Engineer: An aspartate on a target loop, ringed by heavy-chain hydroxyls, stands out at this site. The target is a GAF domain-containing protein from Pelagicoccus, and the binder is an antibody Fv, numbered sequentially along each chain.

Target: MNENYLPTDSSVLNDPKRLEAIANLGLFSEEVRKSLDGITERAAVRFNLPVSLVTAVLHDTQFFVSSYGLEAGWLADARGTPIEWSFCRFAVEERREFVVGVPGAEERVRGNPLVTEGLIGCYAGVPLISTSGNALGTLCVIGPKVRVFAEDEIQELKRLGEMAVREIERLAQLGN

Starting design: VH: EVQLVESGGGLVQPGGSLRLSCAASGFTSFLNAFHWVRQAPGKGLEWVAAISVYSGSTYYADSVKGRFTISADTSKNTAYLQMNSLRAEDTAVYYCSRYDYAEGTAVWGQGTLVTVSS VL: DIQMTQSPSSLSASVGDRVTITCRASQDIRRSLAWYQQKPGKAPKLLIYSASRLASGVPSRFSGSRSGTDFTLTISSLQPEDFATYYCQQSNSYPYTFGQGTKVEIK

Backbone model:
């Protein structure tokens, strides 16, 4: 019945104010990527997981603003995915962490190609909320096997997410 | 059990062609890239080519561009290296390599020898 | 292309010694650096990936570190089975490139 590809009509993802805020932050610059690479590395190391991303979540795609571990793993040349494959969209839509220790048990993602192809066996993501209140995307960590995420780990991921937002906004001000 | 098996090596004259195969089995992630790496006798490792199964994109070392073509058949979980216009300096053991994401390590075949000689 | 300059090209050491091999990238490669061990007649074996992450089944005497574009493989206490040639490889951008190798001989 349902396909992973089903079109998305999320009012949050399609919000023009949110999309404009994302466009104005200059997220695709090399300077932003380099600034965020330290944060994705810290997240991956803290969780002892192979992958961490900062994503920008648009209405039809998600982009990898910073990545750690993709070149050694599953999407060596990826710049993003279609929105239908995004776990991060749920953190953005709900404006809270999205934590999936067992993707096969989570109805919204169990049919996702990244799960069925063995690329996401666990996921934790926190939304990146700008000072103007827009959810831009996530900081997340990903691994190939099921996992329990402890509360202190999630709180640290939230702190790292706040650092990422500060860096993004600092660099956007300097470019003005 | 995760395994890579290369085949198709042999003796060929300069200007000739060969096609190498790399058959993969036991991987739980099927989107990882295939890589070809070669080693000339007594020399170091040289990366040759890769194909991203995710995007279908192909990449080549400058030394082989225009002469070698990498491809993959996802239904057979197999990558191929078509080698044309072979030169003596292409003589090497050719390895196929792929990352095993689930186990956090790289898998290599045992290699197949290509000898380009008159 | 990103050049990987590895040093030394060879070394001799005794069992129990601390051994350090370095690799310098010609430009920023983030942490996309692997270390491989190769014994004569065998395929390379992954030791370290992402600059410092130990591959499955690799003894803890092996470690990797990064300082900018300088990368280090350390063997804390050399064992007889560590006689091999060691290669670094960058995977930050295509074409991927290897260092020229370091041959480690056990005295």
């Amino acid at each position: 019945m349902n396909e992973n590809y089903l079109p998305t009509d999320s009012s949050v993802l399609n919000d023009p104010k949110r999309l404009e805020a994302i466009a104005n932050l200059g997220l695709f610059s090399e300077e932003v990527r380099k600034s965020l690479d330290g944060i994705t590395e810290r997240a991956a190391v803290r969780f002892n997981l192979p992958v961490s991303l900062v994503t920008a979540v648009l209405h039809d795609t998600q982009f990898f603003v910073s990545s750690y571990g993709l070149e050694a793993g599953w999407l060596a040349d990826a710049r993003g995915t279609p929105i239908e494959w995004s776990f991060c969209r749920f953190a953005v839509e709900e404006r809270r962490e999205f934590v999936v220790g067992v993707p096969g048990a989570e109805e919204r993602v169990r049919g996702n190609p990244l799960v069925t192809e063995g690329l996401i066996g666990c996921y934790a993501g926190v939304p990146l909320i700008s000072t103007s209140g827009n959810a831009l995307g996530t900081l997340c960590v990903i691994g190939p096997k099921v996992r329990v995420f402890a509360e202190d780990e999630i709180q640290e991921l939230k702190r790292l997410g706040e650092m990422a937002v500060r860096e993004i906004e600092r660099l956007a001000q300097l470019g003005n | 059990e995760v395994q890579l098996v290369e085949s198709g090596g042999g003796l060929v004259q300069p200007g000739g062609s060969l096609r190498l195969s790399c058959a993969a089995s036991g991987f739980t992630s099927f989107l990882n890239a295939f890589h070809w790496v070669r080693q000339a006798p007594g020399k170091g490792l040289e990366w040759v080519a890769a194909i991203s199964v995710y995007s279908g994109s192909t990449y080549y070392a400058d030394s082989v561009k225009g002469r070698f073509t990498i491809s993959a058949d996802t239904s057979k979980n197999t990558a191929y290296l078509q080698m044309n216009s072979l030169r003596a300096e292409d003589t090497a053991v050719y390895y196929c390599s792929r990352y095993d994401y689930a186990e956090g390590t790289a898998v290599w075949g045992q290699g197949t020898l290509v000898t380009v000689s008159s | 292309d990103i050049q990987m300059t590895q040093s030394p090209s060879s070394l001799s050491a005794s069992v129990g010694d601390r051994v350090t091999i370095t690799c310098r990238a010609s430009q920023d490669i983030r942490r996309s650096l692997a270390w491989y061990q190769q014994k004569p007649g065998k395929a390379p074996k992954l030791l370290i990936y992402s600059a410092s992450r130990l591959a499955s089944g690799v003894p803890s005497r092996f470690s990797g570190s990064r300082s900018g574009t300088d990368f280090t493989l350390t063997i804390s206490s050399l064992q007889p089975e560590d006689f091999a040639t060691y290669y670094c490889q960058q995977s930050n951008s295509y074409p991927y490139t290897f260092g020229q190798g370091t041959k480690v001989e056990i005295k």

Analyst: That is Asp77. All structures and binding effects here are computed, and none has been tested experimentally.

Engineer: The first mutant pairs heavy-chain Tyr101→Phe with light-chain Tyr94→Phe. Tyr101, in CDR-H3, lies against the target's Pro50, Trp74, Leu119, Gly143 and Pro144 and hydrogen-bonds to Leu119's backbone. Tyr94 has no stable contact. What happens?

Analyst: Computed binding goes down. Phe101 meets target Val51 but loses Trp74, Gly143 and the hydrogen bond, while Phe94 rests against Asp77. Either missing hydroxyl could matter.

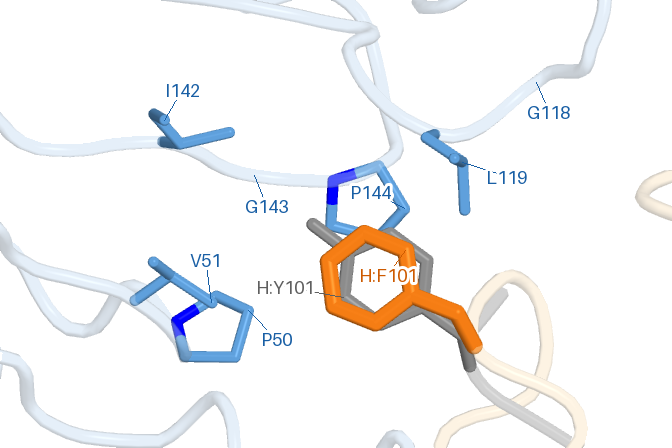
Heavy-chain Tyr101→Phe near Pro50, Leu119 and Pro144, with the old side chain gray, the new orange and target residues blue. Here and below, any dashes link polar atoms that lie close in one sampled model; the text goes by what most predictions agree on, which may be fewer bonds.

Engineer: What about heavy-chain Tyr59→Glu, in CDR-H2? The tyrosine hydrogen-bonds to target Asp77.

Analyst: Computed binding goes down sharply, and no reliable pose emerges. Replacing a hydrogen-bond donor with a negative charge probably repels the aspartate.

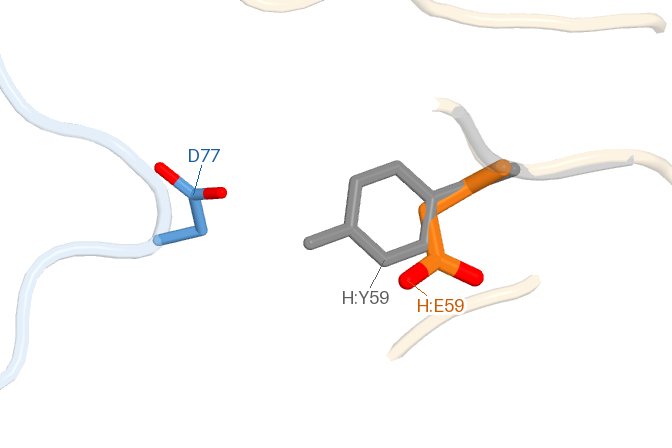
Heavy-chain Tyr59→Glu beside target Asp77, overlaid on the earlier pose.

Engineer: Light-chain Arg31, in CDR-L1, forms a salt bridge with target Glu41 and touches Tyr68. How does Arg31→Tyr fare?

Analyst: Computed binding goes up, making this the working design. Tyr31 gives up the salt bridge, stays against Tyr68 and hydrogen-bonds to the target's Ser67 backbone. Light-chain Ser50 also reaches Tyr68. A ring with a hydroxyl seems to suit this strand better than a flexible charge.

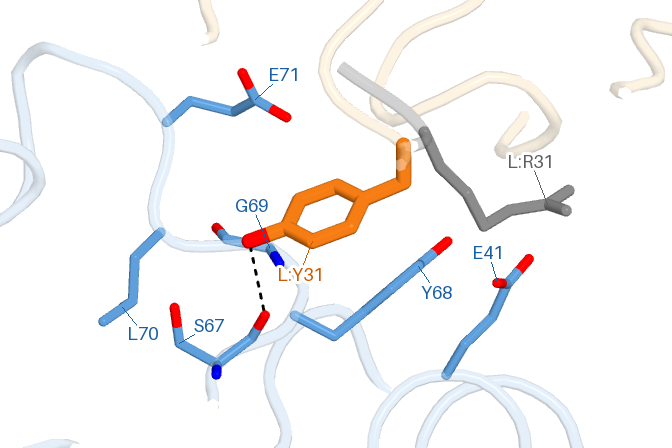
Light-chain Arg31→Tyr with target Glu41, Ser67 and Tyr68.

Engineer: Now take heavy-chain Tyr101→Phe with light-chain Tyr31→Arg. Tyr101 holds the target's Leu119 backbone and surrounding patch, and Tyr31 holds Ser67 and Tyr68.

Analyst: Computed binding goes down a long way. Arg31 regains Glu41 and reaches target Asp37 but releases Ser67. Phe101 lacks the Leu119 bond and the Trp74 contact. Undoing the earlier gain likely explains at least part of the drop.

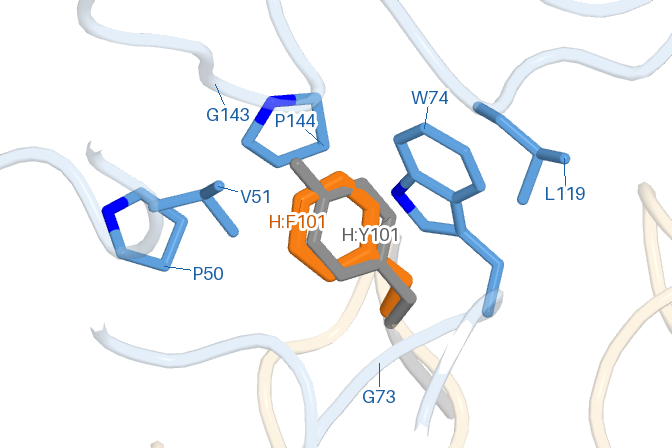
Heavy-chain Tyr101→Phe among target Pro50, Trp74 and Leu119.

Engineer: And heavy-chain Leu31→Thr with light-chain Arg53→Ser? Leu31 leans on target Glu117 and Leu119, and Arg53 on Leu49 and Pro50.

Analyst: There is a large drop in computed binding, with no dependable pose. Both replacements are shorter and may forfeit packing, though their effects cannot be separated.

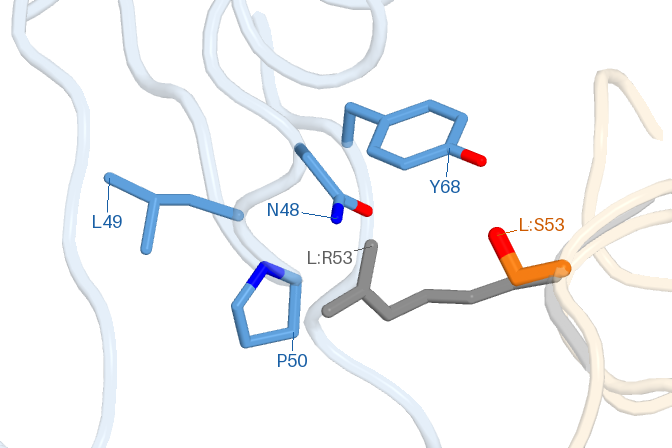
Light-chain Arg53→Ser near target Leu49 and Pro50, overlaid on the earlier pose.

Engineer: Light-chain Ser52, in CDR-L2, only grazes target Tyr68. What does Ser52→Thr do?

Analyst: Computed binding goes down steeply. Thr52 still just grazes Tyr68, yet heavy-chain Ser52 and Ser55 lose their bonds to Asp77, and other heavy-chain contacts rearrange. That may be the cost, but local contacts do not explain how a methyl causes it.

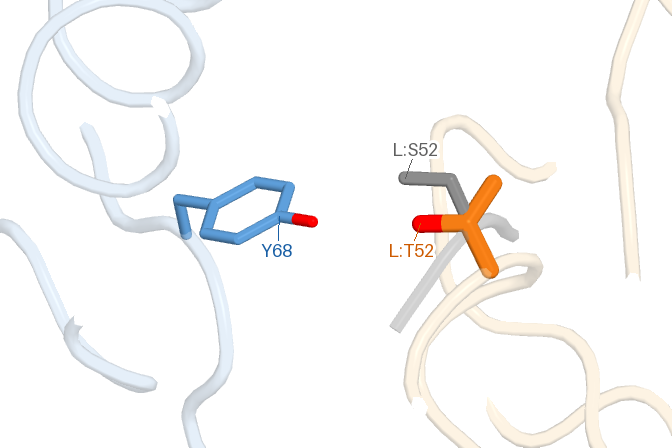
Light-chain Ser52→Thr beside target Tyr68.

Engineer: Consider heavy-chain Phe30→Ser with heavy-chain Tyr101→Phe. Phe30, in CDR-H1, brushes target Glu117, while Tyr101 has its usual patch and Leu119 bond.

Analyst: This time computed binding goes up, and both mutations enter the working design. Ser30 hydrogen-bonds to Glu117 through backbone and side chain, and heavy-chain Ser29 settles against it. Phe101 loses its bond but keeps the packing and adds target Val51. Serine plausibly suits the carboxylate better, although neither mutation appears alone.

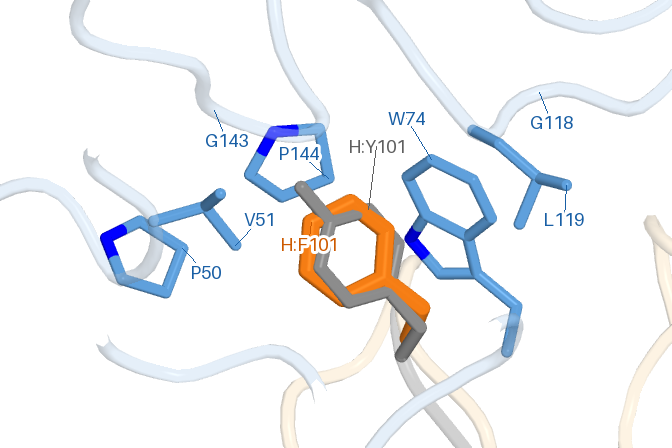
Heavy-chain Tyr101→Phe with target Pro50, Val51, Trp74 and Leu119.

Engineer: How about light-chain Tyr31→Arg with light-chain Tyr96→Asn? Tyr31 now bonds to the target backbone at Ser67 and Tyr68. Tyr96 skims Glu71 and Ala76.

Analyst: Computed binding goes down heavily. Arg31 trades those bonds for Asp37 and Glu41, Asn96 hardly reaches target Ala72, and heavy-chain Ser30 loses its backbone bond to Glu117. This fits a preference for Tyr31, though Asn96 may contribute.

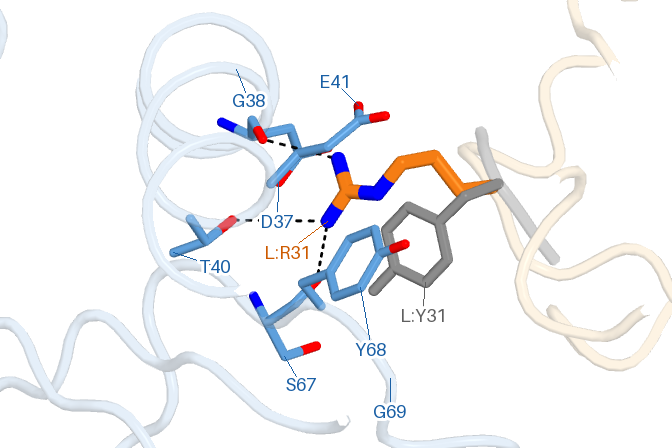
Light-chain Tyr31→Arg near target Asp37, Glu41, Ser67 and Tyr68.

Engineer: Heavy-chain Ser52 hydrogen-bonds to target Asp77, and heavy-chain Ala102 lightly touches Pro144 and Lys145. What comes of Ser52→Lys with Ala102→Leu?

Analyst: A large fall in computed binding, and no trustworthy pose. Lysine complements the aspartate's charge but may be too long for the serine's place. Leucine could also crowd the interface.

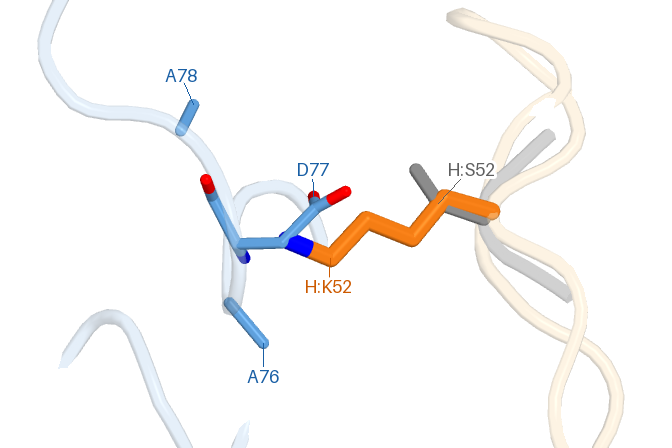
Heavy-chain Ser52→Lys near target Asp77, overlaid on the earlier pose.

Engineer: What of heavy-chain Ser57→Gly with light-chain Tyr96→Glu? Ser57 just reaches target Asp77, and Tyr96 skims Glu71 and Ala76.

Analyst: Computed binding goes down. Gly57 has no lasting contact, and Glu96 only brushes Ala72. Heavy-chain Tyr99 loses target Gly73, and light-chain Arg53 loses Pro50. Tyr96 may support neighboring loops, or an acid may be unwelcome near Glu71.

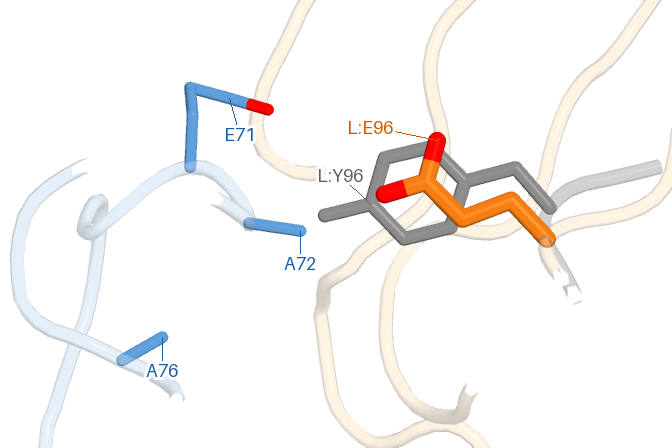
Light-chain Tyr96→Glu near target Glu71, Ala72 and Ala76.

Engineer: Light-chain Ser91, in CDR-L3, sits against target Glu71. What is predicted for Ser91→Tyr?

Analyst: Computed binding goes down markedly, leaving no credible pose. There is probably too little room for a ring.

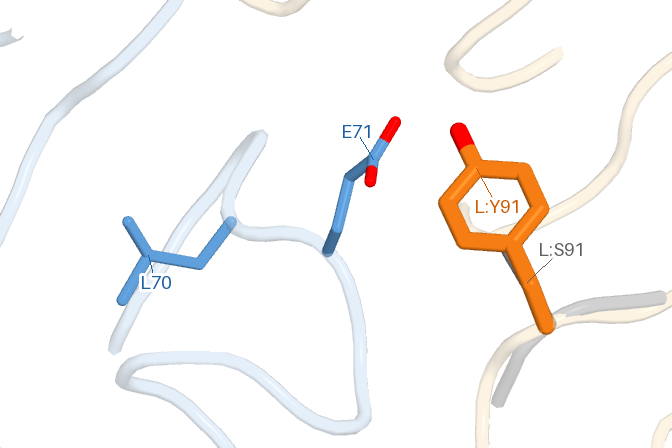
Light-chain Ser91→Tyr beside target Leu70 and Glu71, overlaid on the earlier pose.

Engineer: Heavy-chain Tyr99, in CDR-H3, rests on target Ala72 and Gly73. And Tyr99→Trp?

Analyst: Computed binding goes up, so Trp99 joins the working design. Its partners are unchanged. Alanine and glycine leave the loop's backbone accessible, and the broader indole may cover it better.

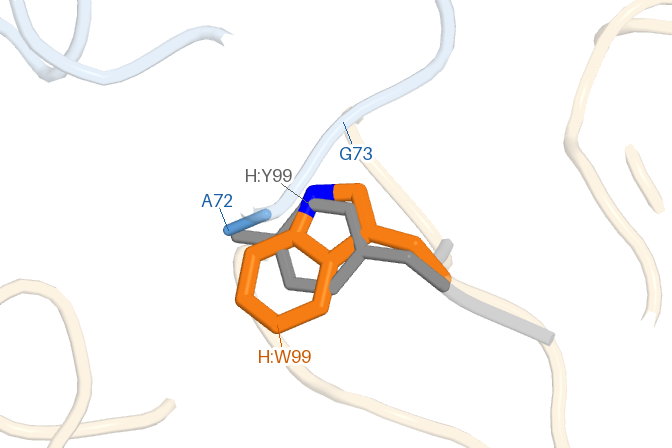
Heavy-chain Tyr99→Trp against target Ala72 and Gly73.

Engineer: Take heavy-chain Phe101→Trp with light-chain Arg30→Gln. Phe101 occupies the target's Pro50 and Leu119 patch. Arg30 lies near the like-charged target Arg33, but forms salt bridges with Asp37 and Glu71 and bonds to Ser67's backbone.

Analyst: Computed binding goes down substantially. Trp101 keeps the packing and restores a Leu119 backbone bond, while Gln30 hydrogen-bonds to Arg33 and Asp37. However, the salt bridges vanish, and heavy-chain Ser29 releases Glu117 and Leu119. Lost charge pairing or a shift caused by the larger ring could outweigh the new bonds.

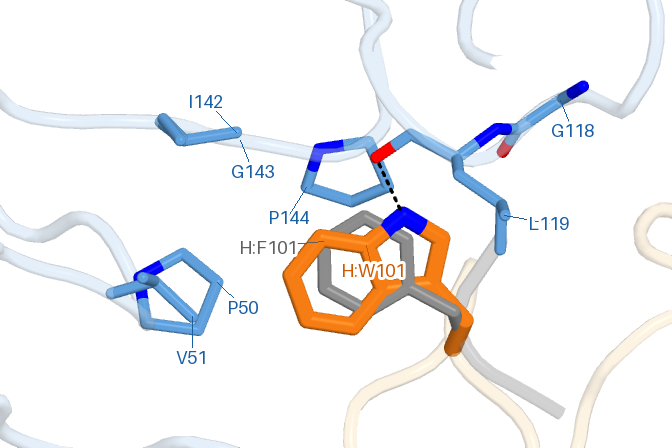
Heavy-chain Phe101→Trp among target Pro50, Val51, Leu119 and Pro144.

Engineer: Light-chain Tyr94 makes only glancing contact with target Ala76. How does Tyr94→Arg do?

Analyst: The drop in computed binding is large. Arg94 grazes Ala76 and Asp77 without forming a salt bridge. These faint contacts do not explain the loss.

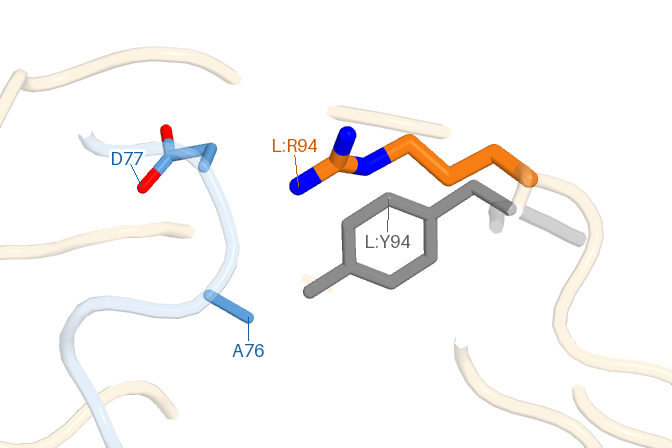
Light-chain Tyr94→Arg near target Ala76 and Asp77.

Engineer: What about heavy-chain Val53→Gly with heavy-chain Ser57→Asn, both in CDR-H2? Val53 has no consistent contact, and Ser57 just reaches target Asp77.

Analyst: Computed binding goes up, and the working design takes both. Asn57 hydrogen-bonds to Asp77, perhaps thanks to its longer reach. Gly53 still has no steady partner but could help the loop bend, so the credit stays unassigned.

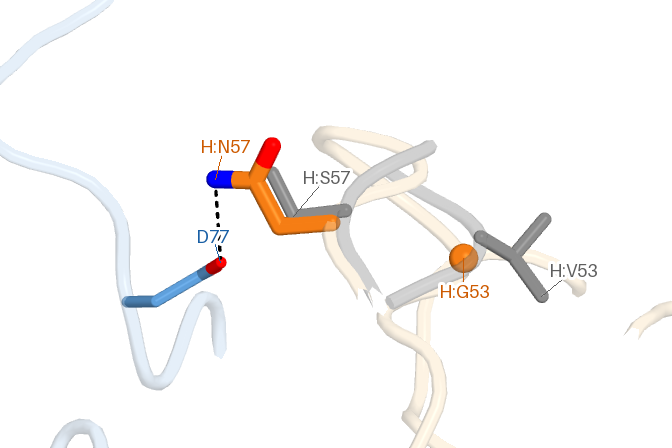
Heavy-chain Ser57→Asn and Val53→Gly near target Asp77.

Engineer: And heavy-chain Tyr54→Arg with heavy-chain Phe101→Leu? Tyr54 nestles against target Leu75, Ala78 and Trp85 and bonds to Gly80's backbone. Phe101 spans the patch from Pro50 and Trp74 to Pro144.

Analyst: Computed binding goes down by a wide margin. Arg54 retains only Trp85, Leu101 only Leu119 and Pro144, and the heavy chain's hold on Glu117 loosens. Both largely nonpolar surfaces probably favor a ring's broad face.

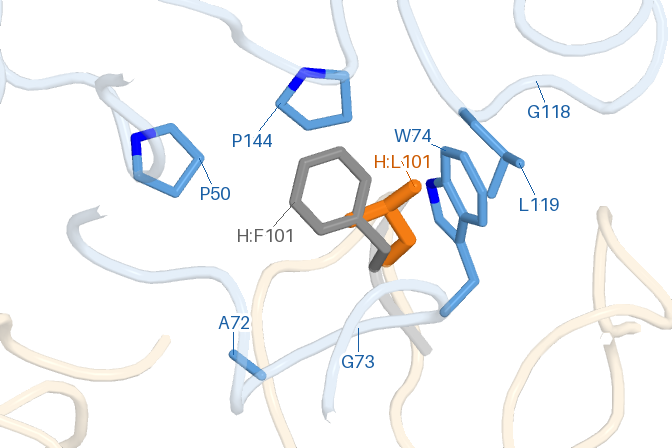
Heavy-chain Phe101→Leu near target Pro50, Trp74, Leu119 and Pro144.

Engineer: Which design comes out best overall?

Analyst: The one carrying heavy-chain Phe30→Ser, Val53→Gly, Ser57→Asn, Tyr99→Trp and Tyr101→Phe, plus light-chain Arg31→Tyr. Its computed binding is far above the start's, and its interface is confidently modelled.

Final design: VH: EVQLVESGGGLVQPGGSLRLSCAASGFTSSLNAFHWVRQAPGKGLEWVAAISGYSGNTYYADSVKGRFTISADTSKNTAYLQMNSLRAEDTAVYYCSRWDFAEGTAVWGQGTLVTVSS VL: DIQMTQSPSSLSASVGDRVTITCRASQDIRYSLAWYQQKPGKAPKLLIYSASRLASGVPSRFSGSRSGTDFTLTISSLQPEDFATYYCQQSNSYPYTFGQGTKVEIK

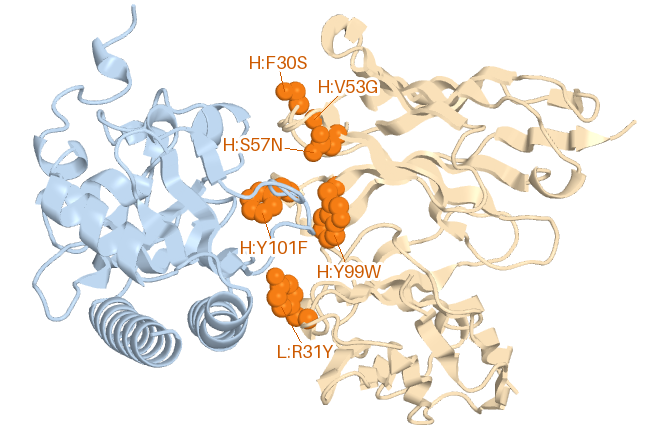
The final complex, with the target pale blue, the binder pale orange and side chains differing from the start as orange spheres.

Engineer: So what does this target want from a binder?

Analyst: The predictions favor neutral hydrogen-bond donors around its acids: heavy-chain Ser52, Ser55, Asn57 and Tyr59 at Asp77, heavy-chain Ser29 and Ser30 at Glu117, and light-chain Ser32 at Glu71.

They favor aromatics on the nonpolar patches and accessible backbone: heavy-chain Tyr54 by target Leu75 and Trp85, Trp99 over Ala72 and Gly73, and Phe101 between Pro50, Leu119 and Pro144. Light-chain Tyr31 suits the target's Ser67 and Tyr68 better than arginine does, despite the lost salt bridge. Heavy-chain Leu31 and light-chain Arg30 and Arg53 look worth keeping, though that evidence comes from paired mutations.

The predictions argue against an acid facing Asp77, bulk at light-chain 91, and adding a positive charge merely because a target acid is nearby. They also discourage treating faint contacts as free positions, since threonine at light-chain 52 and arginine at light-chain 94 each carry a large computed cost.